User: The target is CRISPR-associated endoribonuclease Cas2.

Target sequence: MAYLVDYDIADPKRLRKVAWACEDFGLRKQYSVFFCRLSATDLVRLRSRLYDIVDLDRDQVLFRATLQAVRGPDQGNRAADRAA

Starting nanobody, numbered sequentially along the chain: QVQLVESGGGSVQAGGSLRLSCAASGTVSSIFIMGWFRQAPGKEREGVAALNTRNGRTYYADSVKGRFTVSLDNAKNTVYLQMNSLKPEDTALYYCAATEGFPRRSFSESEFNYWGQGTQVTVSA

A model of the two together, with the target as the first chain:
Amino acid sequence: MAYLVDYDIADPKRLRKVAWACEDFGLRKQYSVFFCRLSATDLVRLRSRLYDIVDLDRDQVLFRATLQAVRGPDQGNRAADRAA
Amino acid sequence: QVQLVESGGGSVQAGGSLRLSCAASGTVSSIFIMGWFRQAPGKEREGVAALNTRNGRTYYADSVKGRFTVSLDNAKNTVYLQMNSLKPEDTALYYCAATEGFPRRSFSESEFNYWGQGTQVTVSA
Repeated sequence: MAYLVDYDIADPKRLRKVAWACEDFGLRKQYSVFFCRLSATDLVRLRSRLYDIVDLDRDQVLFRATLQAVRGPDQGNRAADRAA
Repeated sequence: QVQLVESGGGSVQAGGSLRLSCAASGTVSSIFIMGWFRQAPGKEREGVAALNTRNGRTYYADSVKGRFTVSLDNAKNTVYLQMNSLKPEDTALYYCAATEGFPRRSFSESEFNYWGQGTQVTVSA
């Protein structure tokens, strides 16, 4: 399943950690938005990592399922996309 | 694709009870939080109750605390809202909502990705 992962993180240190975690699963499309192809297992793994980082009083993370893959040069072969 | 279908709305006198149901279908294993919102005529849609589908933790608006209970039947992928001691102020269109992500504890409608069509609850004095 392809997802747009859209987050709003209040603290710069947590923001960097969230972005680093997302880079293991997909490609940045905007400052706080990643495109990730996630199996059911990958969704749980990424969500769990982000849940351990964020402050639920100040931060949010949205996973928005998309109808199909984003086209263009962002089709890189990330090892994390296959290592699930 | 997650689809949500609410049921159980209706009319009741103040002090009465209703139980709303929300059946989820589609890729339901991806859902992390499910909840209920309501919208009275001329007002903004507000959060009522939410439940974390992984650990069972529940969250309630102050206005319904102690009167409403949210629960989940995992076998049926169905969330319930038990509404007791109903007041005319509870009259609204009630929506089920779900997300794969995690909203803030003071959850708002912008943090939910999937929505039902709503079920009307009317509480007469």

Advisor: All structures and binding outcomes here are computer predictions, not measurements.

User: What does S106R do in the nanobody's CDR3?

Advisor: Predicted affinity is essentially unchanged. Neither serine nor arginine keeps a steady contact with Cas2 from this position, so the added charge appears to have no partner. The starting design remains the baseline.

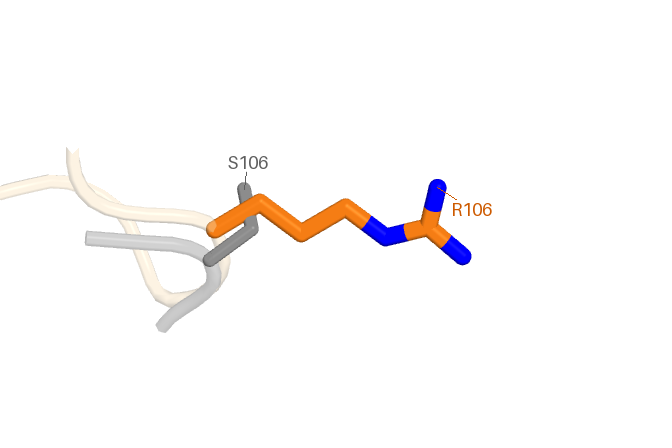
S106R, with no target residue near enough to draw; close-ups show the old side chain in gray, the new one in orange and target residues in blue. Throughout, dashed lines are the polar contacts of just the one model drawn; a bond that most other predictions lack is treated as absent in the text.

User: What about F102Y, in the same loop?

Advisor: It is predicted to destabilize the complex severely. The binder's Phe102 nestles among the target's Arg47, Leu50, Tyr51, Val54, Leu56 and Val61, and forms a backbone-to-backbone hydrogen bond with Val61. The tyrosine variant cannot be placed reliably. This pocket is largely hydrophobic, so it probably lacks either room or a partner for the hydroxyl. Phe102 stays.

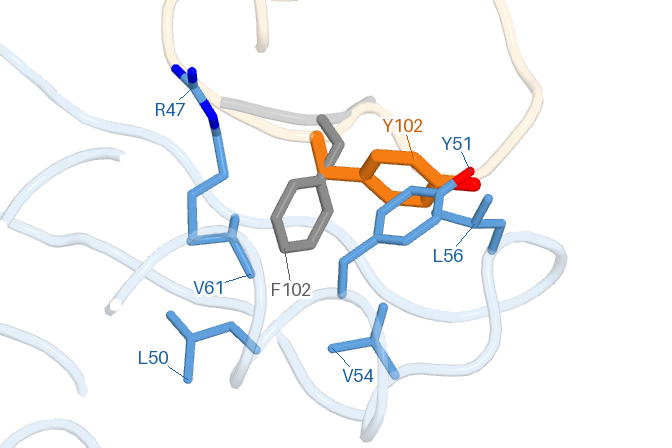
F102Y laid onto the earlier pose, with target Arg47, Leu50, Tyr51, Val54, Leu56 and Val61.

User: And S110M, further along CDR3?

Advisor: The modelled interaction gets weaker, and the edit is dropped. The binder's Ser110 only grazes the target's Leu62, while with methionine the binding geometry becomes uncertain. Losing so light a contact does not explain the result.

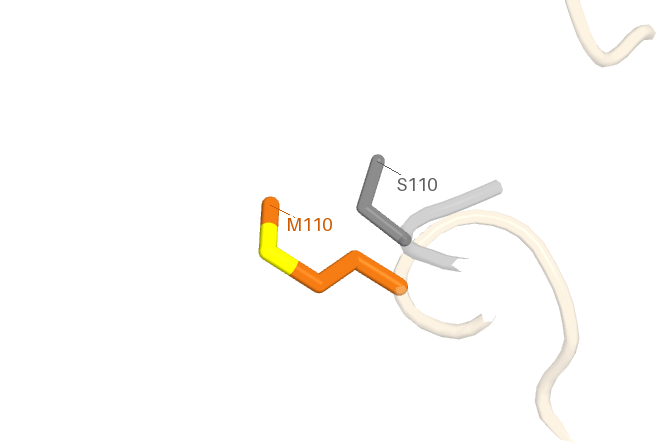
S110M, with no target residue close enough to be drawn.

User: How does S30I in CDR1 fare?

Advisor: Predicted affinity is higher, and this becomes the baseline. Ile30 keeps serine's backbone hydrogen bond to the target's Arg47 and adds a nonpolar contact with Ala40 on the same helix.

The pose also shifts. The binder's Ser29 gains a backbone hydrogen bond to Arg47, and its Arg57 forms a salt bridge with the target's Asp57. The binder's Arg54 leaves the like-charged Arg47 and rests against the target's Tyr51, while its Arg104 stops leaning on the target's Arg58 and Asp59. The benefit may come from this rearrangement as much as from the isoleucine's own contact.

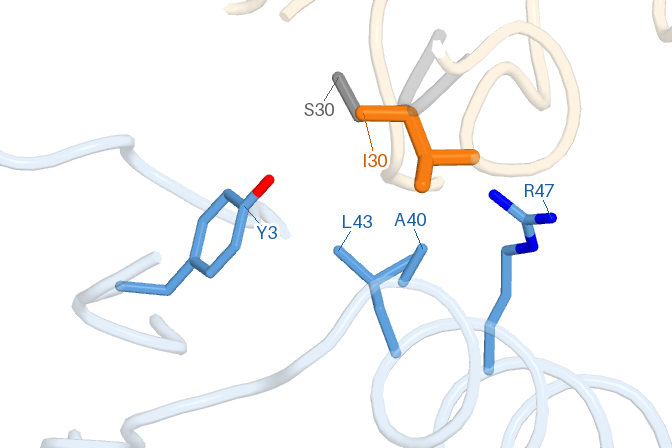
S30I beside target Tyr3, Ala40, Leu43 and Arg47.

User: What happens with E100G in CDR3?

Advisor: This is predicted to destabilize the complex, so Glu100 stays. The glutamate hydrogen-bonds to the target's Tyr3 and lies against Tyr3, Leu43 and Phe63. Glycine retains only a backbone hydrogen bond to the target's Arg47. The side chain seems to do two jobs, with a polar tip for the tyrosine and a carbon stem for the hydrophobic surface.

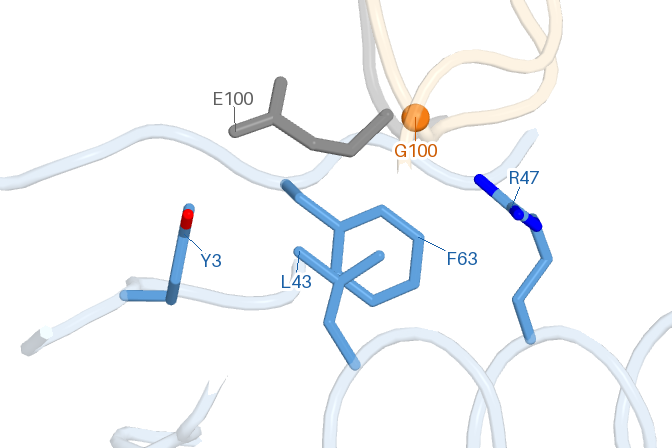
E100G with target Tyr3, Leu43, Arg47 and Phe63.

User: Next door, what does G101S do?

Advisor: The modelled interaction gets much stronger. Gly101 only brushes the target's Val61 and Phe63, whereas serine sits against Leu62 and hydrogen-bonds to the backbone of Phe63. The binder's Phe102 now reaches Phe63 too. A small polar side chain appears well suited to the edge of this target strand, and it may also steady the loop. The baseline now carries S30I/G101S.

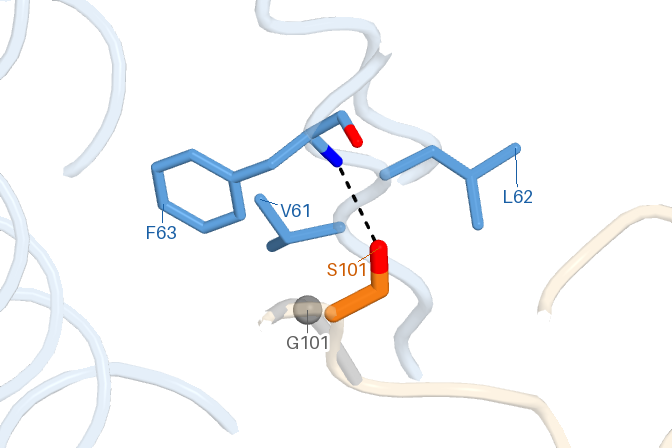
G101S alongside target Val61, Leu62 and Phe63.

User: How about F102L?

Advisor: Predicted affinity is far lower. Phenylalanine touches seven target residues in this baseline, and leucine yields no dependable model of the complex. Being hydrophobic is apparently not enough, as the smaller, branched side chain probably cannot fill the space a flat ring occupies. The baseline is unchanged.

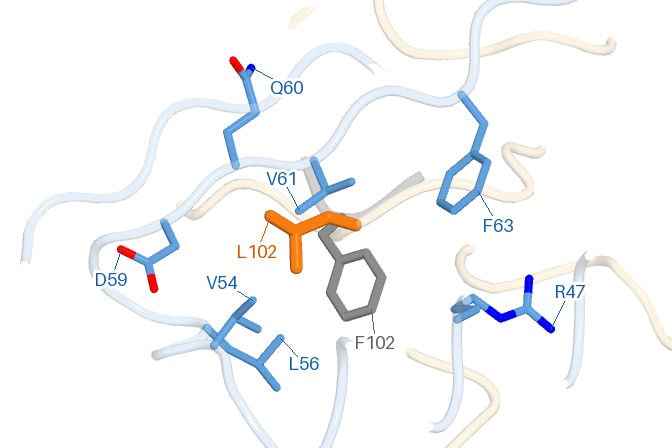
F102L overlaid on the earlier pose, near target Arg47, Val54, Leu56, Val61 and Phe63.

User: What does E100F give?

Advisor: A much weaker modelled interaction, so it is not kept. The ring still meets the target's Tyr3, Leu43 and Phe63, but the hydrogen bonds to Tyr3 and Arg47 disappear. Elsewhere, the binder's Ile30 loses the target's Ala40, Asn55 loses its hydrogen bond to Tyr51, and Phe102 loses Phe63. The binder's Arg54 also returns close to the positive Arg47. Together with the glycine result, this suggests that glutamate's polar tip matters and that a bulky ring disturbs the wider fit.

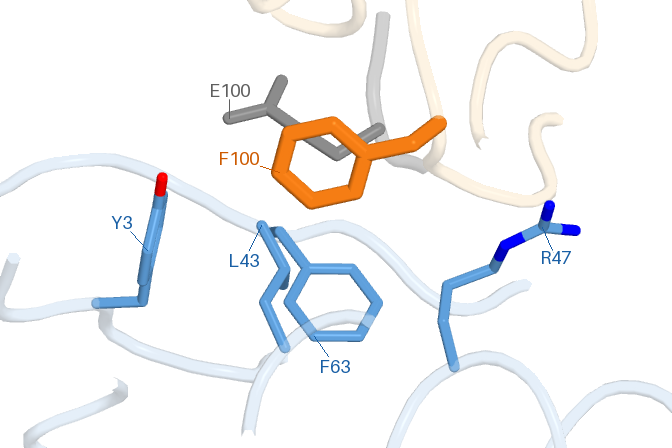
E100F among target Tyr3, Leu43, Arg47 and Phe63.

User: And F32M, in CDR1?

Advisor: It is predicted to destabilize the complex markedly, and Phe32 stays. Both side chains lie against the target's Arg47 and Tyr51. With methionine, the binder's Thr27 even gains contact with Ala40 and its Ile31 a backbone hydrogen bond to Arg47, though its Arg54 approaches that same positive residue. These contacts do not fully explain the drop. An aromatic face may suit arginine and tyrosine better than a flexible chain does.

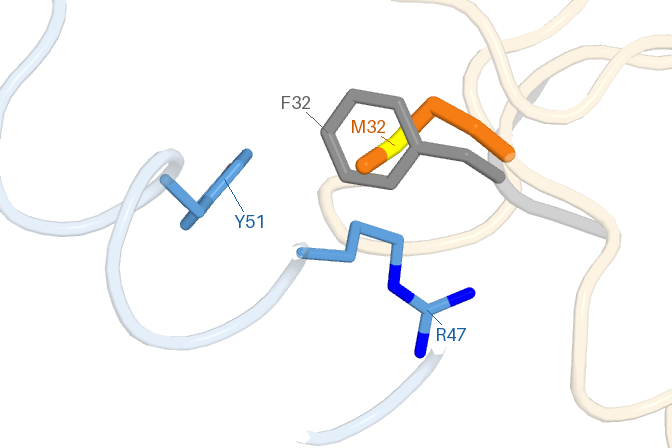
F32M against target Arg47 and Tyr51.

User: In CDR3, what is the effect of R104S?

Advisor: Predicted affinity falls sharply, and the edit is discarded. The binder's Arg104 makes a salt bridge with the target's Asp8 and lies along Gln60. Serine has neither the charge nor the reach for that bridge, which may be why no reliable binding arrangement emerges.

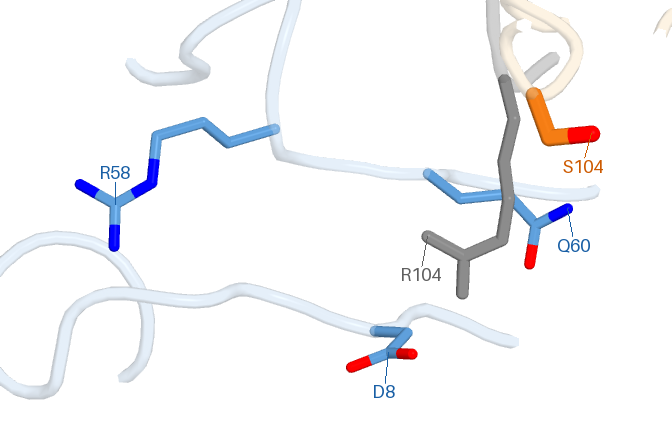
R104S laid onto the earlier pose, with target Asp8, Arg58 and Gln60.

User: And valine there, R104V?

Advisor: The modelled interaction gets far weaker here too. Valine preserves contact with the target's Gln60 but gives up the salt bridge to Asp8. That points to the charge pair as the likely main contribution of arginine, which stays.

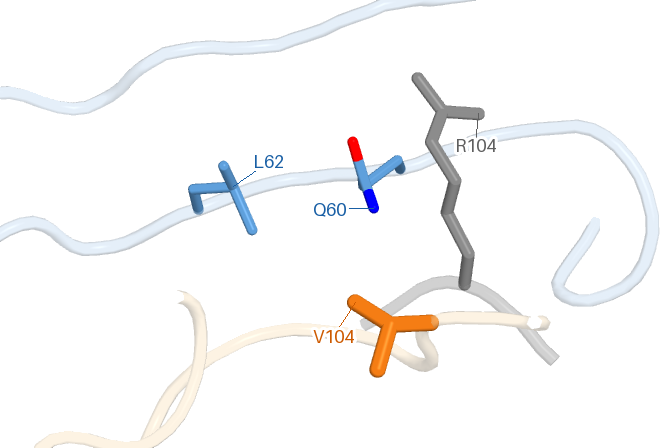
R104V with the old binder laid onto the new pose, beside target Gln60 and Leu62.

User: What about a large ring, R104W?

Advisor: This is also predicted to destabilize the complex greatly, and it is set aside. The tryptophan variant has no trustworthy placement on Cas2. Small, branched and bulky replacements all lack a positive charge for the target's Asp8, which is the simplest reading of the three results.

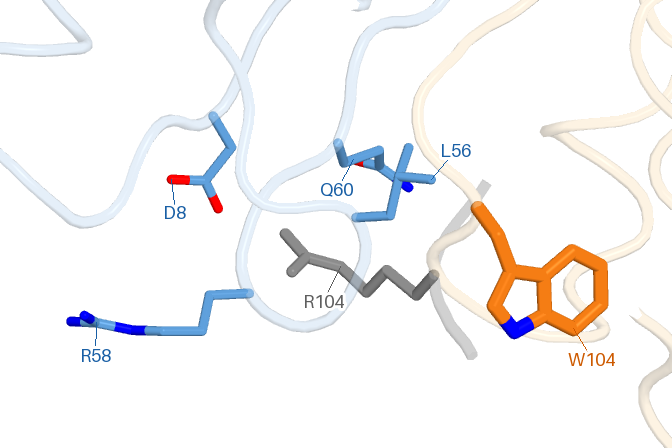
R104W overlaid on the earlier pose, near target Asp8, Leu56, Arg58 and Gln60.

User: How does N113W do, near the end of CDR3?

Advisor: Predicted affinity is much lower, so Asn113 remains. Tryptophan keeps asparagine's hydrogen bond to the backbone of the target's Phe63 and adds contact with Arg64, but the binder's Glu111 comes away from the target's Leu62. The large ring may nudge the loop out of place, although that one lost contact hardly accounts for so large an effect.

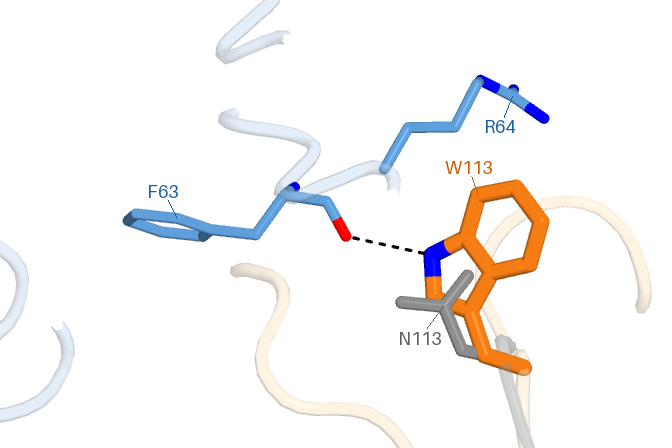
N113W next to target Phe63 and Arg64.

User: What happens with R105N, also in CDR3?

Advisor: It is predicted to stabilize the complex. The binder's Arg105 leans on the target's Asp57 and forms a salt bridge with it, while asparagine makes a hydrogen bond to the same residue. The neighboring Arg104 also gains a hydrogen bond to the backbone of the target's Arg58. The shorter side chain may let the loop settle better, and the binder's Arg57 already offers Asp57 a positive partner. The baseline becomes S30I/G101S/R105N.

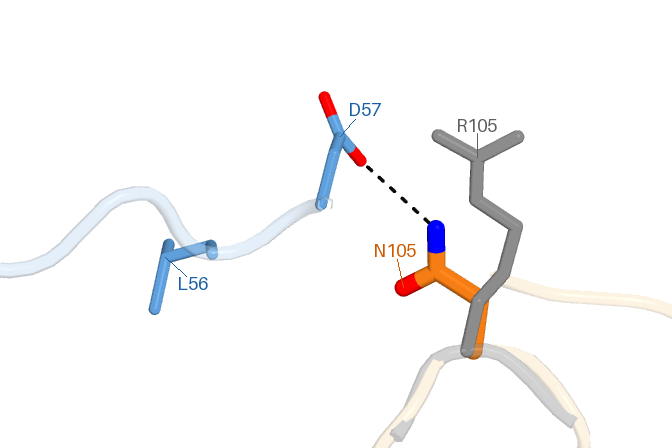
R105N beside target Leu56 and Asp57.

User: And N113D?

Advisor: The modelled interaction gets much weaker, and the edit is left out. The binder's Asn113 hydrogen-bonds to the backbone of the target's Phe63, whereas the aspartate variant finds no convincing placement. Aspartate is nearly the same size, but it carries a negative charge and cannot donate a side-chain hydrogen bond, so it would be a poor match for a backbone carbonyl.

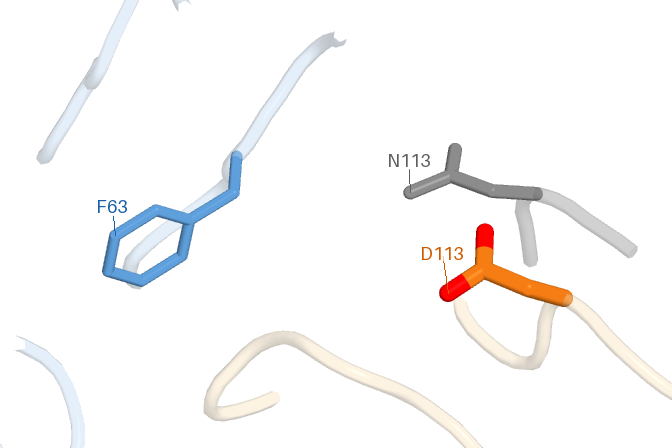
N113D with target Phe63.

User: What does S101Y do?

Advisor: Predicted affinity drops steeply, so Ser101 is retained. Serine fits against the target's Leu62 while bonding to the Phe63 backbone, and with tyrosine the complex cannot be modelled with confidence. Both have a hydroxyl, but tyrosine holds it at the end of a large ring, probably too far out and with too much bulk for this spot.

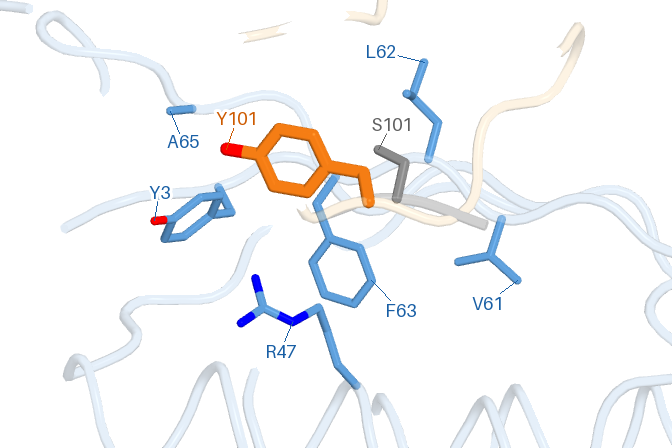
S101Y among target Tyr3, Arg47, Val61, Leu62, Phe63 and Ala65.

User: How does F102L fare on the baseline that includes Asn105?

Advisor: Again it is predicted to destabilize the complex severely, and Phe102 stays. The ring's contacts from the target's Arg47 through Phe63 give way to an unreliable model. The edit at binder position 105 does not appear to ease the need for phenylalanine.

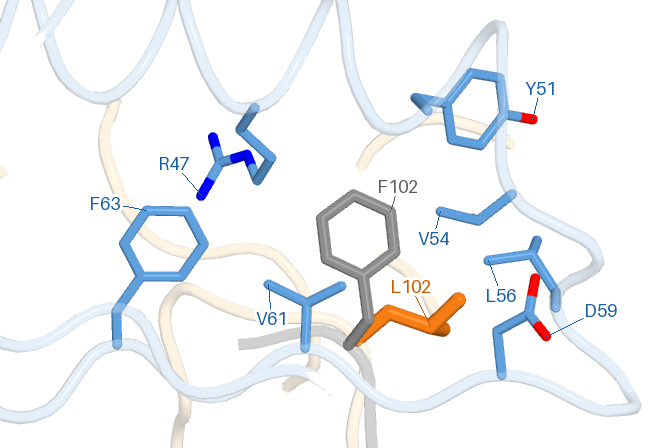
F102L laid onto the earlier pose, with target Arg47, Tyr51, Val54, Leu56, Val61 and Phe63.

User: And E111Q in CDR3?

Advisor: Predicted affinity is lower, and Glu111 is kept. Glutamine preserves both the hydrogen bond to the target's Gln60 and the contact with Leu62. The binder's Arg104 gains a hydrogen bond to the backbone of the target's Asp8, but its Asn105 loses the one to Asp57. The negative charge may help organize the loop, though the contacts leave the cause uncertain.

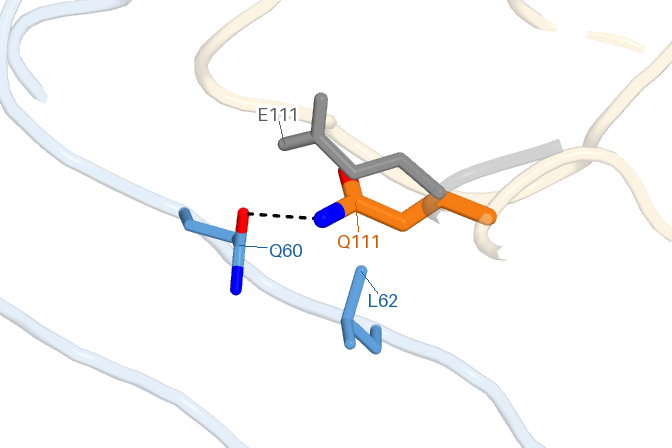
E111Q beside target Gln60 and Leu62.

User: Which design comes out best across the rounds?

Advisor: The one carrying S30I/G101S/R105N. Its predicted affinity is far higher than that of the starting nanobody, and its interface is modelled with confidence.

Final sequence: QVQLVESGGGSVQAGGSLRLSCAASGTVSIIFIMGWFRQAPGKEREGVAALNTRNGRTYYADSVKGRFTVSLDNAKNTVYLQMNSLKPEDTALYYCAATESFPRNSFSESEFNYWGQGTQVTVSA

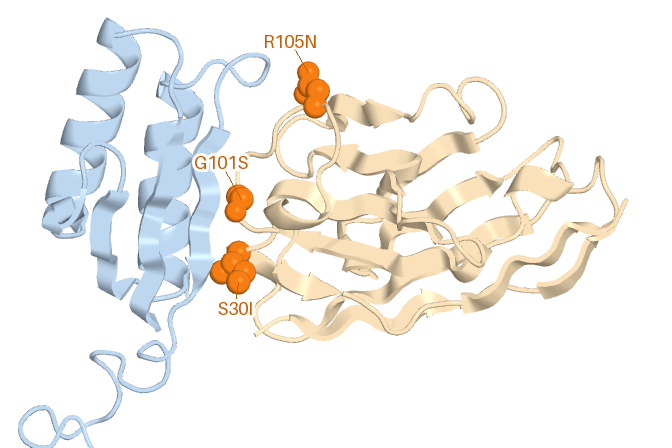
The whole final complex, with the target in pale blue, the binder in pale orange and the side chains that differ from the start as orange spheres.

User: So what does this target want from a binder?

Advisor: The predictions favor phenylalanine at binder position 102, filling the largely hydrophobic pocket between the target's Arg47–Tyr51 helix and its Val61–Phe63 strand. Along that strand they favor compact hydrogen-bonding residues, Ser101 and Asn113, with Glu111 meeting the target's Gln60 and Leu62. The binder's Glu100 supplies a polar tip for the target's Tyr3.

Against the helix, they favor an aromatic Phe32 for the target's Arg47 and Tyr51, and a hydrophobic Ile30 for Ala40 and Leu43. The target's Asp8 calls for a long, positive side chain, the binder's Arg104. Its Asp57, already paired with the binder's Arg57, is better served at position 105 by neutral asparagine.

The predictions argue against tyrosine or leucine at binder position 102, large rings at 100, 101 or 113, and methionine at 32 or 110. They also disfavor removing the charge at 100, 104 or 111, or adding a negative one at 113.